Nanobody substitutions against ribosomal protein bL12

An isoleucine on one strand of large ribosomal subunit protein bL12 lay at the centre of this site, where all three CDRs of the starting nanobody met it. Neighbouring strands offered small side chains and charged ones, and a leucine and an alanine formed an adjoining helical patch.

Target sequence: MSLTNEQIVDAIAEKSLMEVMELVKAIEEKFGVSAAAPVAAAAAGPAAVVEEQTEFTVVLTSPGANKVAAIKAVRGVTGLGLKEAKDLTEAGGILKEGVSKDEAEKIKKEMTEAGATVEVK

Starting nanobody: QVQLVESGGGLVQAGGSLRLSCAASGSTFSLYYMGWYRQAPGKQRDFLAVILRSGDPYYADSVKGRFTISRDNAKNTAYLQMNSLKVEDTAVYYCAAQESEESAYFYWGQGTQVTVSS

Computed backbone of the complex, before any changes:
Amino acid sequence: MSLTNEQIVDAIAEKSLMEVMELVKAIEEKFGVSAAAPVAAAAAGPAAVVEEQTEFTVVLTSPGANKVAAIKAVRGVTGLGLKEAKDLTEAGGILKEGVSKDEAEKIKKEMTEAGATVEVK
Amino acid sequence: QVQLVESGGGLVQAGGSLRLSCAASGSTFSLYYMGWYRQAPGKQRDFLAVILRSGDPYYADSVKGRFTISRDNAKNTAYLQMNSLKVEDTAVYYCAAQESEESAYFYWGQGTQVTVSS
């Protein structure tokens, strides 16, 4: 029998902050890992929380020297028709919005292989 | 569908600042990504910045830290604040609206001249 993620979340939600901190320590010990670097707590409790970004935007900033290769790559990434892909490639702008990190890096690789410059944010 | 008019260009001394405005006419401004571009004489048009519908901005490395893009959806206007201007920033500056869906059409303004003197 295994617990669902929802059941685990519900059980954790019933715990006090101190109990949750003790649970985190137990998990670290069991798996031989360390939680993210703890905050040097001037205020007991809050860790410095690094926001984890789950959605990324890929921005084309330059098509590079080989516009034909860049246009082909833009068509593959966006699914746009030739004219629309050419316009986007020459101007620069948003290629994709709201994609996973893995998908954004795949797009960046494909565009970079075509000679273009993109940013993932 | 959307028409764009740039304003705020002109002559400014190096080290100075200008704020460009891009007034849009049309009912769907909030659905566009807004961008700023420039073209110096004899050069290709350069990407400078784009701002998402959410207000999240992205910049080319050449202007990071000096230029700030923003938008005001209530006024149907996008802005480019340009600080620490250099002679090499001299160009015609264009505003563009990029559709975020299937067509991906760009709508361009006519441009506004920015001249930075030493």
């Amino acid at each position: 029998m295994s617990l669902t993620n929802e059941q685990i979340v519900d059980a954790i939600a019933e715990k006090s902050l101190m109990e949750v901190m003790e649970l985190v320590k137990a998990i670290e010990e069991k798996f031989g890992v360390s939680a993210a670097a703890p905050v040097a707590a001037a205020a007991a409790g809050p860790a410095a929380v690094v926001e984890e970004q789950t959605e990324f935007t890929v921005v084309l900033t330059s098509p590079g020297a080989n516009k034909v290769a860049a246009i082909k790559a833009v068509r593959g990434v966006t699914g746009l028709g030739l004219k629309e892909a050419k316009d986007l490639t020459e101007a620069g702008g948003i290629l994709k919005e709201g994609v996973s990190k893995d998908e954004a890096e795949k797009i960046k690789k494909e565009m970079t292989e075509a000679g273009a410059t993109v940013e993932v944010k | 569908q959307v028409q764009l008019v740039e304003s705020g260009g002109g002559l400014v001394q190096a080290g100075g600042s200008l704020r460009l405005s891009c007034a849009a006419s049309g009912s769907t401004f909030s659905l566009y990504y807004m961008g700023w571009y420039r073209q110096a004489p004899g050069k290709q048009r350069d990407f400078l910045a784009v701002i998402l519908r959410s207000g999240d901005p992205y910049y080319a490395d050449s202007v990071k830290g000096r230029f700030t893009i923003s938008r005001d959806n209530a006024k149907n206007t996008a802005y480019l604040q340009m600080n620490s201007l250099k002679v090499e920033d001299t160009a015609v500056y264009y505003c563009a609206a990029q559709e975020s869906e299937e067509s991906a059409y760009f709508y361009w303004g006519q441009g506004t001249q920015v001249t930075v003197s030493s």

All structures and binding effects here were computed, and only experiments could confirm them. Numbering runs sequentially along each chain, not by an antibody scheme. The baseline means the best design at the time of each trial.

Trial 1 made F106W in CDR3, where the phenylalanine rested on target L88 and A91. From what the model said, this likely diminished binding greatly. No reliable pose emerged, perhaps because the indole was too bulky for the helical patch.

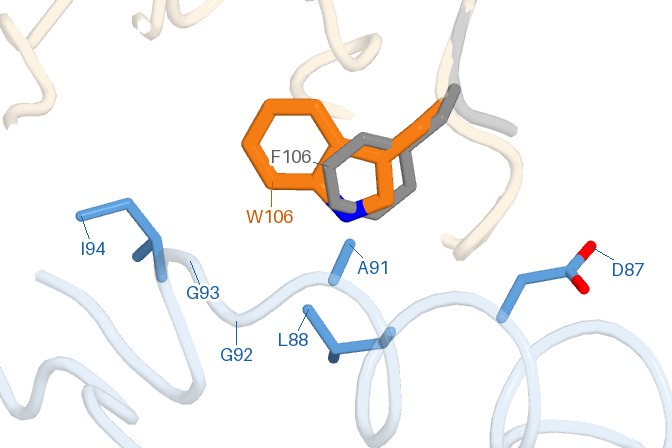
F106W near target L88 and A91, with the old side chain gray, the new one orange and target residues blue. Only one of the repeated predictions is pictured each time, with dashes for its possible hydrogen bonds; the description keeps to bonds found in a majority of the models.

Trial 2 made R53S+F106R, replacing a CDR2 salt bridge to target E97 and the same CDR3 ring. With both in place, predicted binding was far weaker than for the baseline. The model could not place the variant confidently. Losing the bridge or putting charge on a nonpolar patch could each have been responsible.

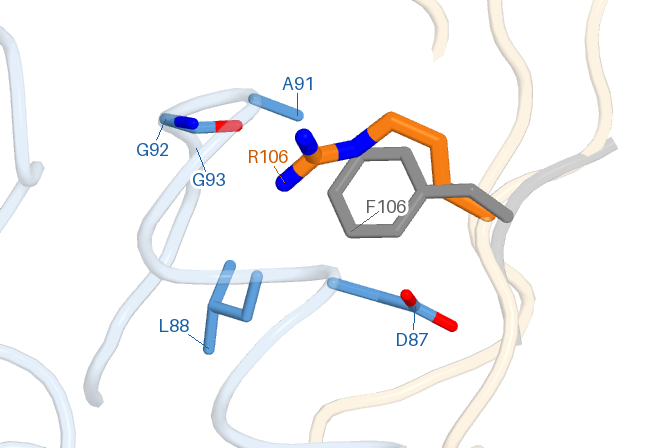
F106R beside target D87, L88 and A91.

Trial 3 made V50I in CDR2, where valine touched the central isoleucine, target I94. Predicted binding improved, and the variant became the baseline. Isoleucine kept that contact and reached target G93, its extra carbon probably filling space over the glycine.

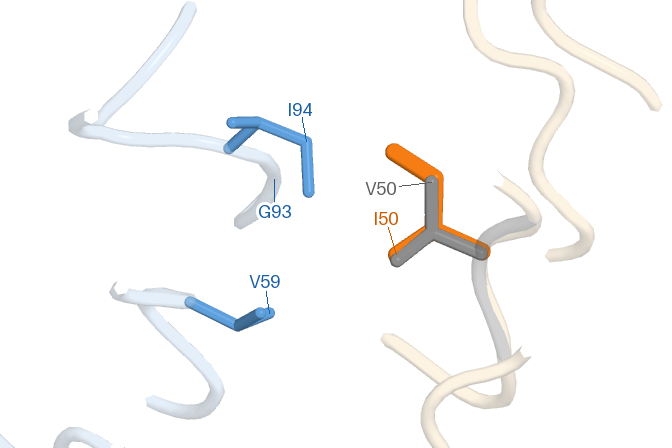
V50I with target V59, G93 and I94.

Trial 4 made L52T in CDR2, where leucine lay against target T57, I94 and E97. The variant was compared with the baseline, and its predicted binding was judged far worse. It had no dependable pose. In this background, the shorter, more polar threonine may have left too little packing.

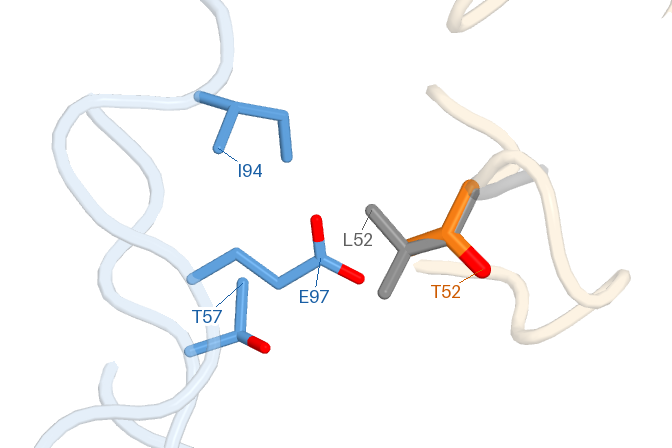
L52T near target T57, I94 and E97.

Trial 5 made Y58L+S103R. The CDR2 tyrosine hydrogen-bonded to target T57 and covered T57, V59 and K121, while the CDR3 serine only grazed target L80 and E84. According to the model, the pair likely diminished binding. Leucine touched target V59, E119 and K121 but lost T57, and binder I50 left target G93 as binder Q98 reached it. Arginine gained target I94 and a salt bridge to E97, which may not have repaid the loss of the ring.

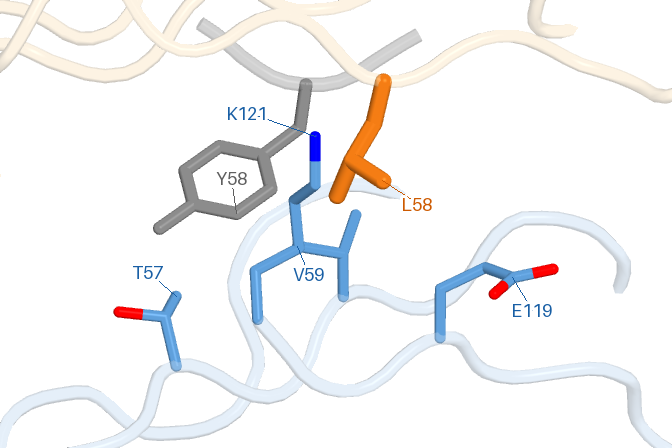
Y58L among target T57, V59, E119 and K121.

Trial 6 made S103G+A104Y in CDR3, at that lightly touching serine and an alanine resting on target L80. With both in place, modelled binding was about the same, so the baseline stood. Tyrosine still met target L80, and hydrogen bonds appeared from the binder P57 backbone to target K121 and from binder Y105 to target E84. The added contacts brought no evident benefit.

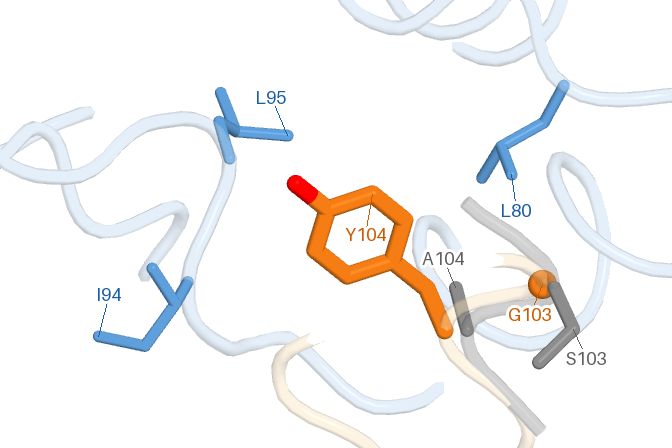
S103G and A104Y with target L80, I94 and L95.

Trial 7 made L52T+F106Y, changing the leucine on target T57, I94 and E97 and the ring on target L88 and A91. Predicted binding worsened sharply, and no convincing pose was found. L52T had already done as much alone on this baseline, so the result said little about the tyrosine.

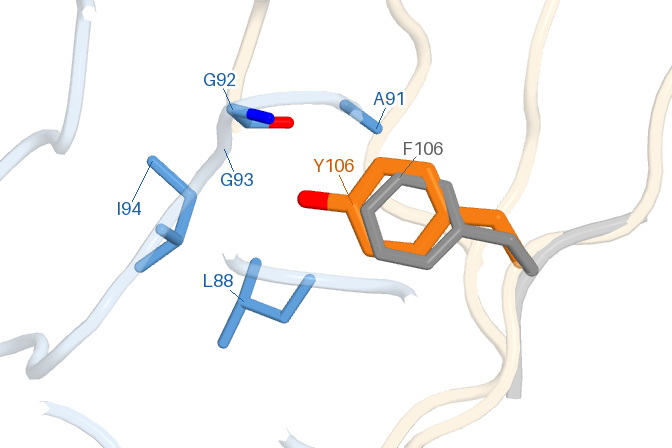
F106Y near target L88, A91 and G92.

Trial 8 made Y58F+A104S, removing the hydroxyl that bonded to target T57 and adding one to the alanine on target L80. Set against the baseline, the variant was predicted to bind better and replaced it. Phenylalanine covered target T57, V59, E119 and K121, serine kept L80, and the binder P57 backbone bonded to target K121. The tyrosine's hydrogen bond appeared dispensable, though neither substitution could be credited alone.

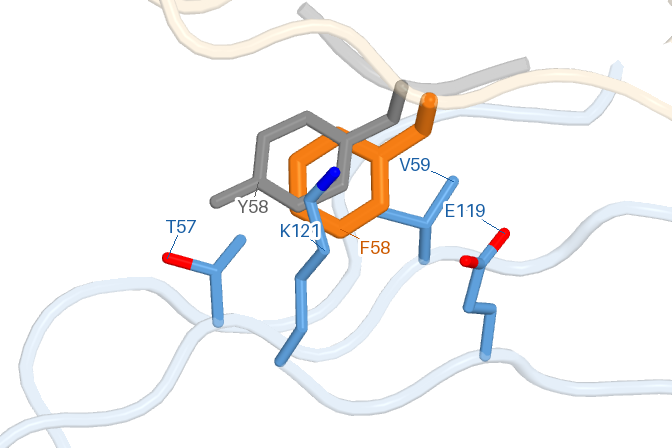
Y58F over target T57, V59, E119 and K121.

Trial 9 made S100Y, at a CDR3 serine with no lasting target contact. From what the model said, this likely diminished binding. Tyrosine lay against target I94, K96 and E97 and bonded to the E97 backbone, but binder L52 lost target I94. The ring may have competed for an already occupied surface.

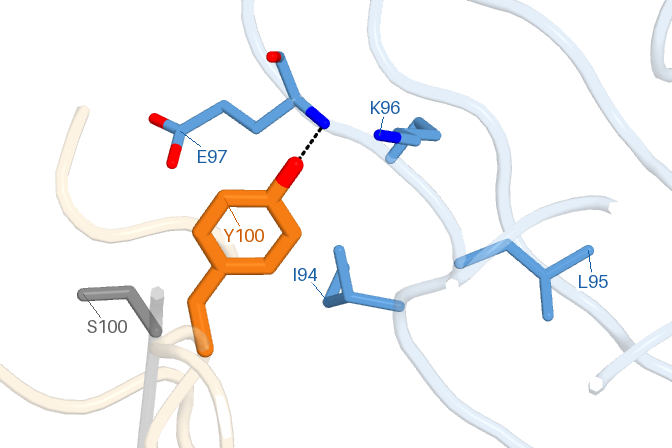
S100Y beside target I94, K96 and E97.

Trial 10 made F58R, replacing the ring across target T57, V59, E119 and K121. With arginine in place, predicted binding was far weaker, and the pose became uncertain. Although target E119 offered an opposite charge, the nearby K121 and the loss of flat nonpolar packing probably counted for more.

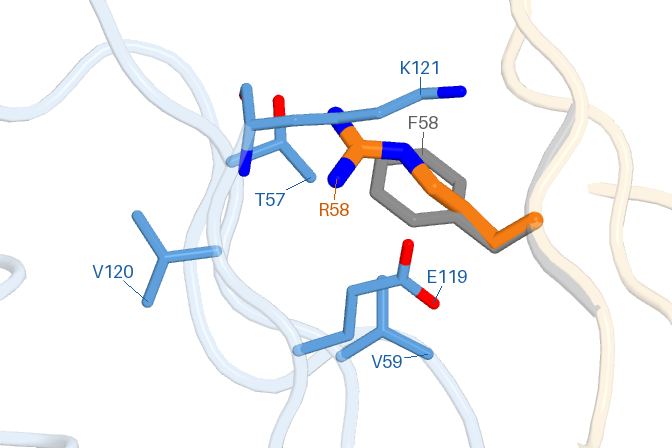
F58R near target V59, E119 and K121.

Trial 11 made L52T+S103G. The leucine now touched target T57 and I94, and the serine brushed target L80 and E84. Predicted binding improved, and both substitutions entered the baseline. Neither new residue made more than glancing contact, but binder I50 gained target V59. The contacts did not explain the reversal from trial 4. The glycine, or the Y58F+A104S background, may have let the binder settle differently.

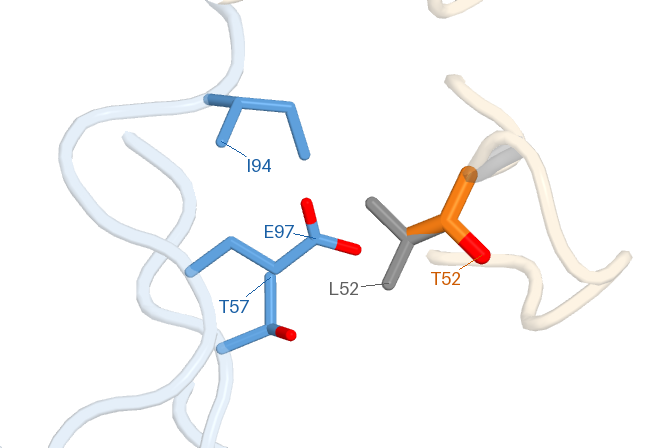
L52T with target T57, I94 and E97.

Trial 12 made Y59W+S104E, at a CDR2 tyrosine skimming target T61 and E119 and the serine on target L80. Compared with the baseline, the variant was predicted to bind far worse. It lacked a trustworthy pose. Added bulk at binder position 59, or a negative charge near target L80 and E84, might have been the cause.

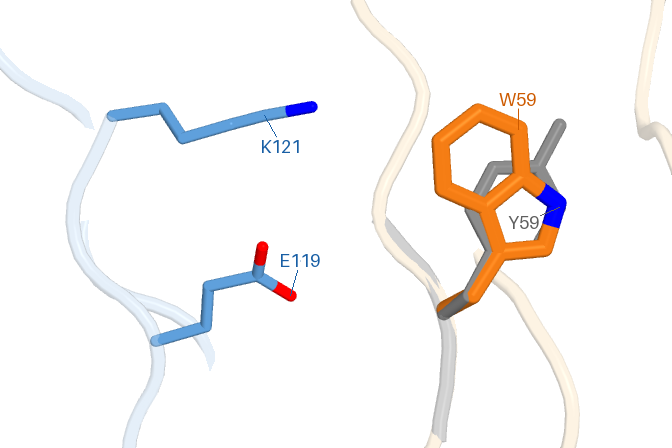
Y59W near target E119 and K121.

Trial 13 made Q98W in CDR3, where glutamine touched target I94 and hydrogen-bonded to its backbone. By the model's estimate, this likely diminished binding greatly. Tryptophan kept both interactions and reached target L88 and G93, but the pose shifted. Binder F47 left target T61 and G92, binder Y33 traded its bond to the target E97 side chain for one to the backbone, and binder T52 moved onto target I94 and E97. The indole probably fitted only by displacing the rest of the interface.

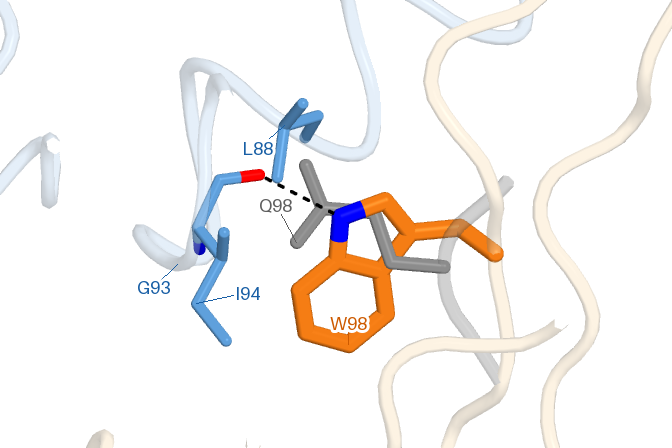
Q98W against target L88, G93 and I94.

Trial 14 made S100F+F106D, changing the uninvolved serine and the ring on target L88 and A91. With both in place, computed binding was far weaker, with no well-defined pose. Aspartate on a nonpolar patch was a plausible cause, although an aromatic at binder position 100 had also cost something before.

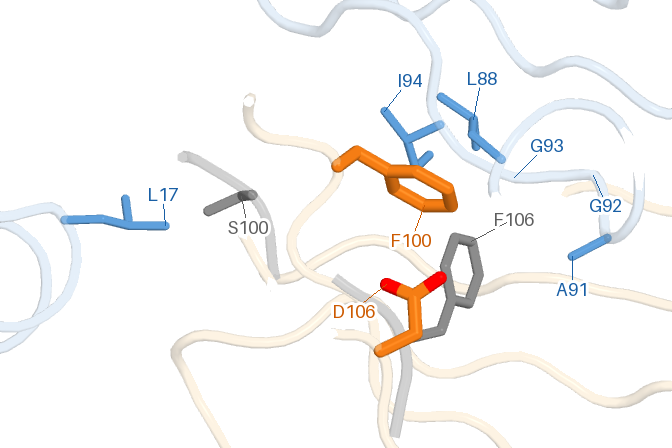
S100F and F106D with target L88, A91 and I94.

Trial 15 made G103P, where glycine lightly touched target L80 and E84. Predicted binding held, and the baseline kept glycine. Proline brushed target L88 and I94. Binder F47, Y59 and S104 gained contacts with target V59, E119 and E84 respectively, while binder I50 lost target G93. This peripheral position seemed to tolerate either a flexible or a rigid residue.

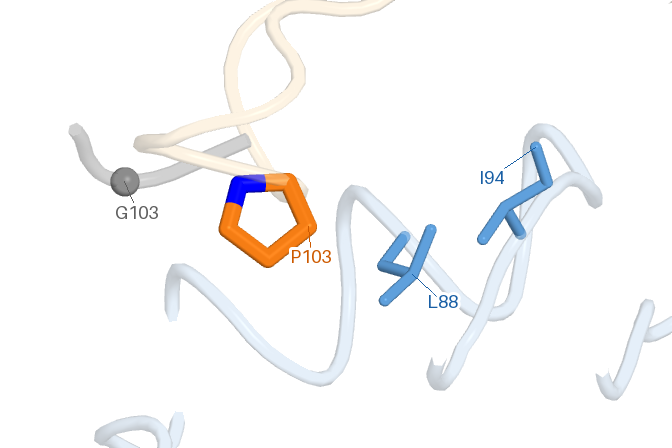
G103P near target L88 and I94.

Trial 16 made Y105H in CDR3, where tyrosine leaned on target E84 and hydrogen-bonded to it. Assessed against the baseline, the variant was predicted to bind better and was carried forward. Histidine made no steady target contact, so the interface offered no clear explanation.

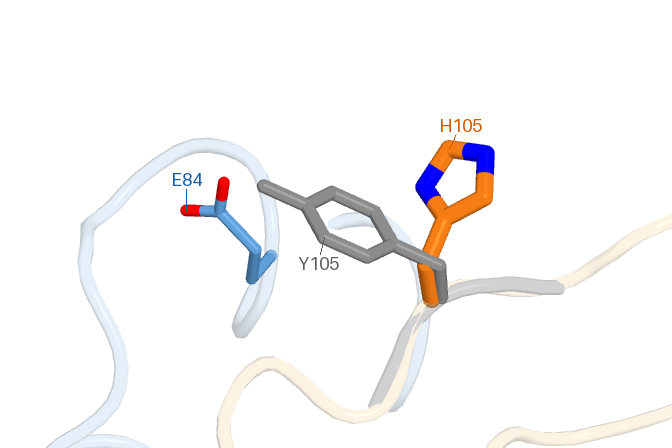
Y105H and target E84.

Trial 17 made F106Y alone, at the ring on target L88 and A91. From what the model said, this likely diminished binding. Tyrosine kept both contacts and bonded to the target G92 backbone, and binder Q98 gained target G93. Burying the hydroxyl may have cost more than its bond returned.

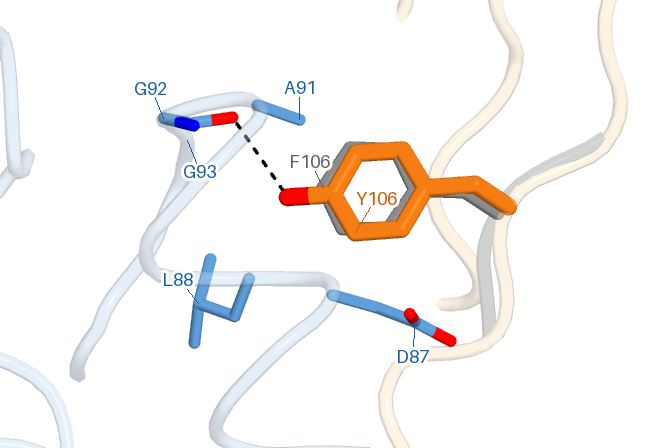
F106Y with target L88, A91 and G92.

The best design was therefore the one from trial 16, carrying V50I+L52T+Y58F+S103G+A104S+Y105H. It had a confidently modelled interface and was predicted to bind far better than the start.

Final nanobody: QVQLVESGGGLVQAGGSLRLSCAASGSTFSLYYMGWYRQAPGKQRDFLAIITRSGDPFYADSVKGRFTISRDNAKNTAYLQMNSLKVEDTAVYYCAAQESEEGSHFYWGQGTQVTVSS

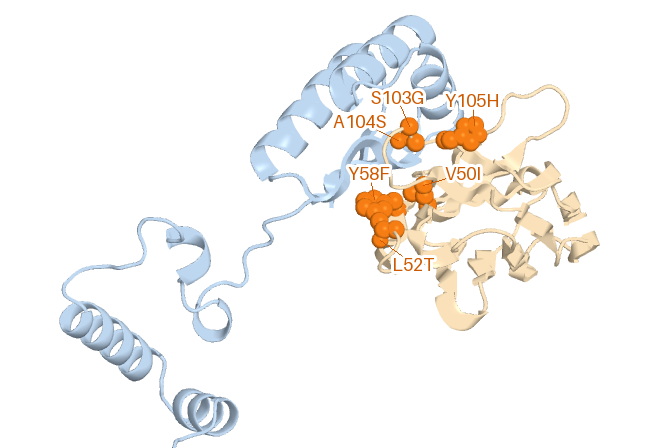
The final complex, with the target pale blue, the binder pale orange and side chains that differ from the start as orange spheres.

The predictions favored closely fitted nonpolar side chains at three binder positions: isoleucine at 50 over target V59, G93 and I94, phenylalanine at 58 across target T57, V59, E119 and K121, and phenylalanine at 106 on target L88 and A91. Every variant that replaced F106 fared worse. Glutamine at binder position 98 suited the target I94 backbone far better than tryptophan did.

The final model also relied on contacts that were never varied. Binder Y33 met target I94 and E97, binder Y37 and W108 met target A91, and binder F47 met target T61 and G92. Binder Q44 and K64 made polar links to target K67 and E119 respectively.

The predictions argued against extra bulk near target I94 from binder positions 98 and 100, and against charge at binder position 58 and probably 106. Binder positions 103 to 105 had more latitude, while threonine at 52 was favored only in one context. New hydrogen bonds and salt bridges were a poor guide to predicted gains, especially when they came at the expense of existing packing.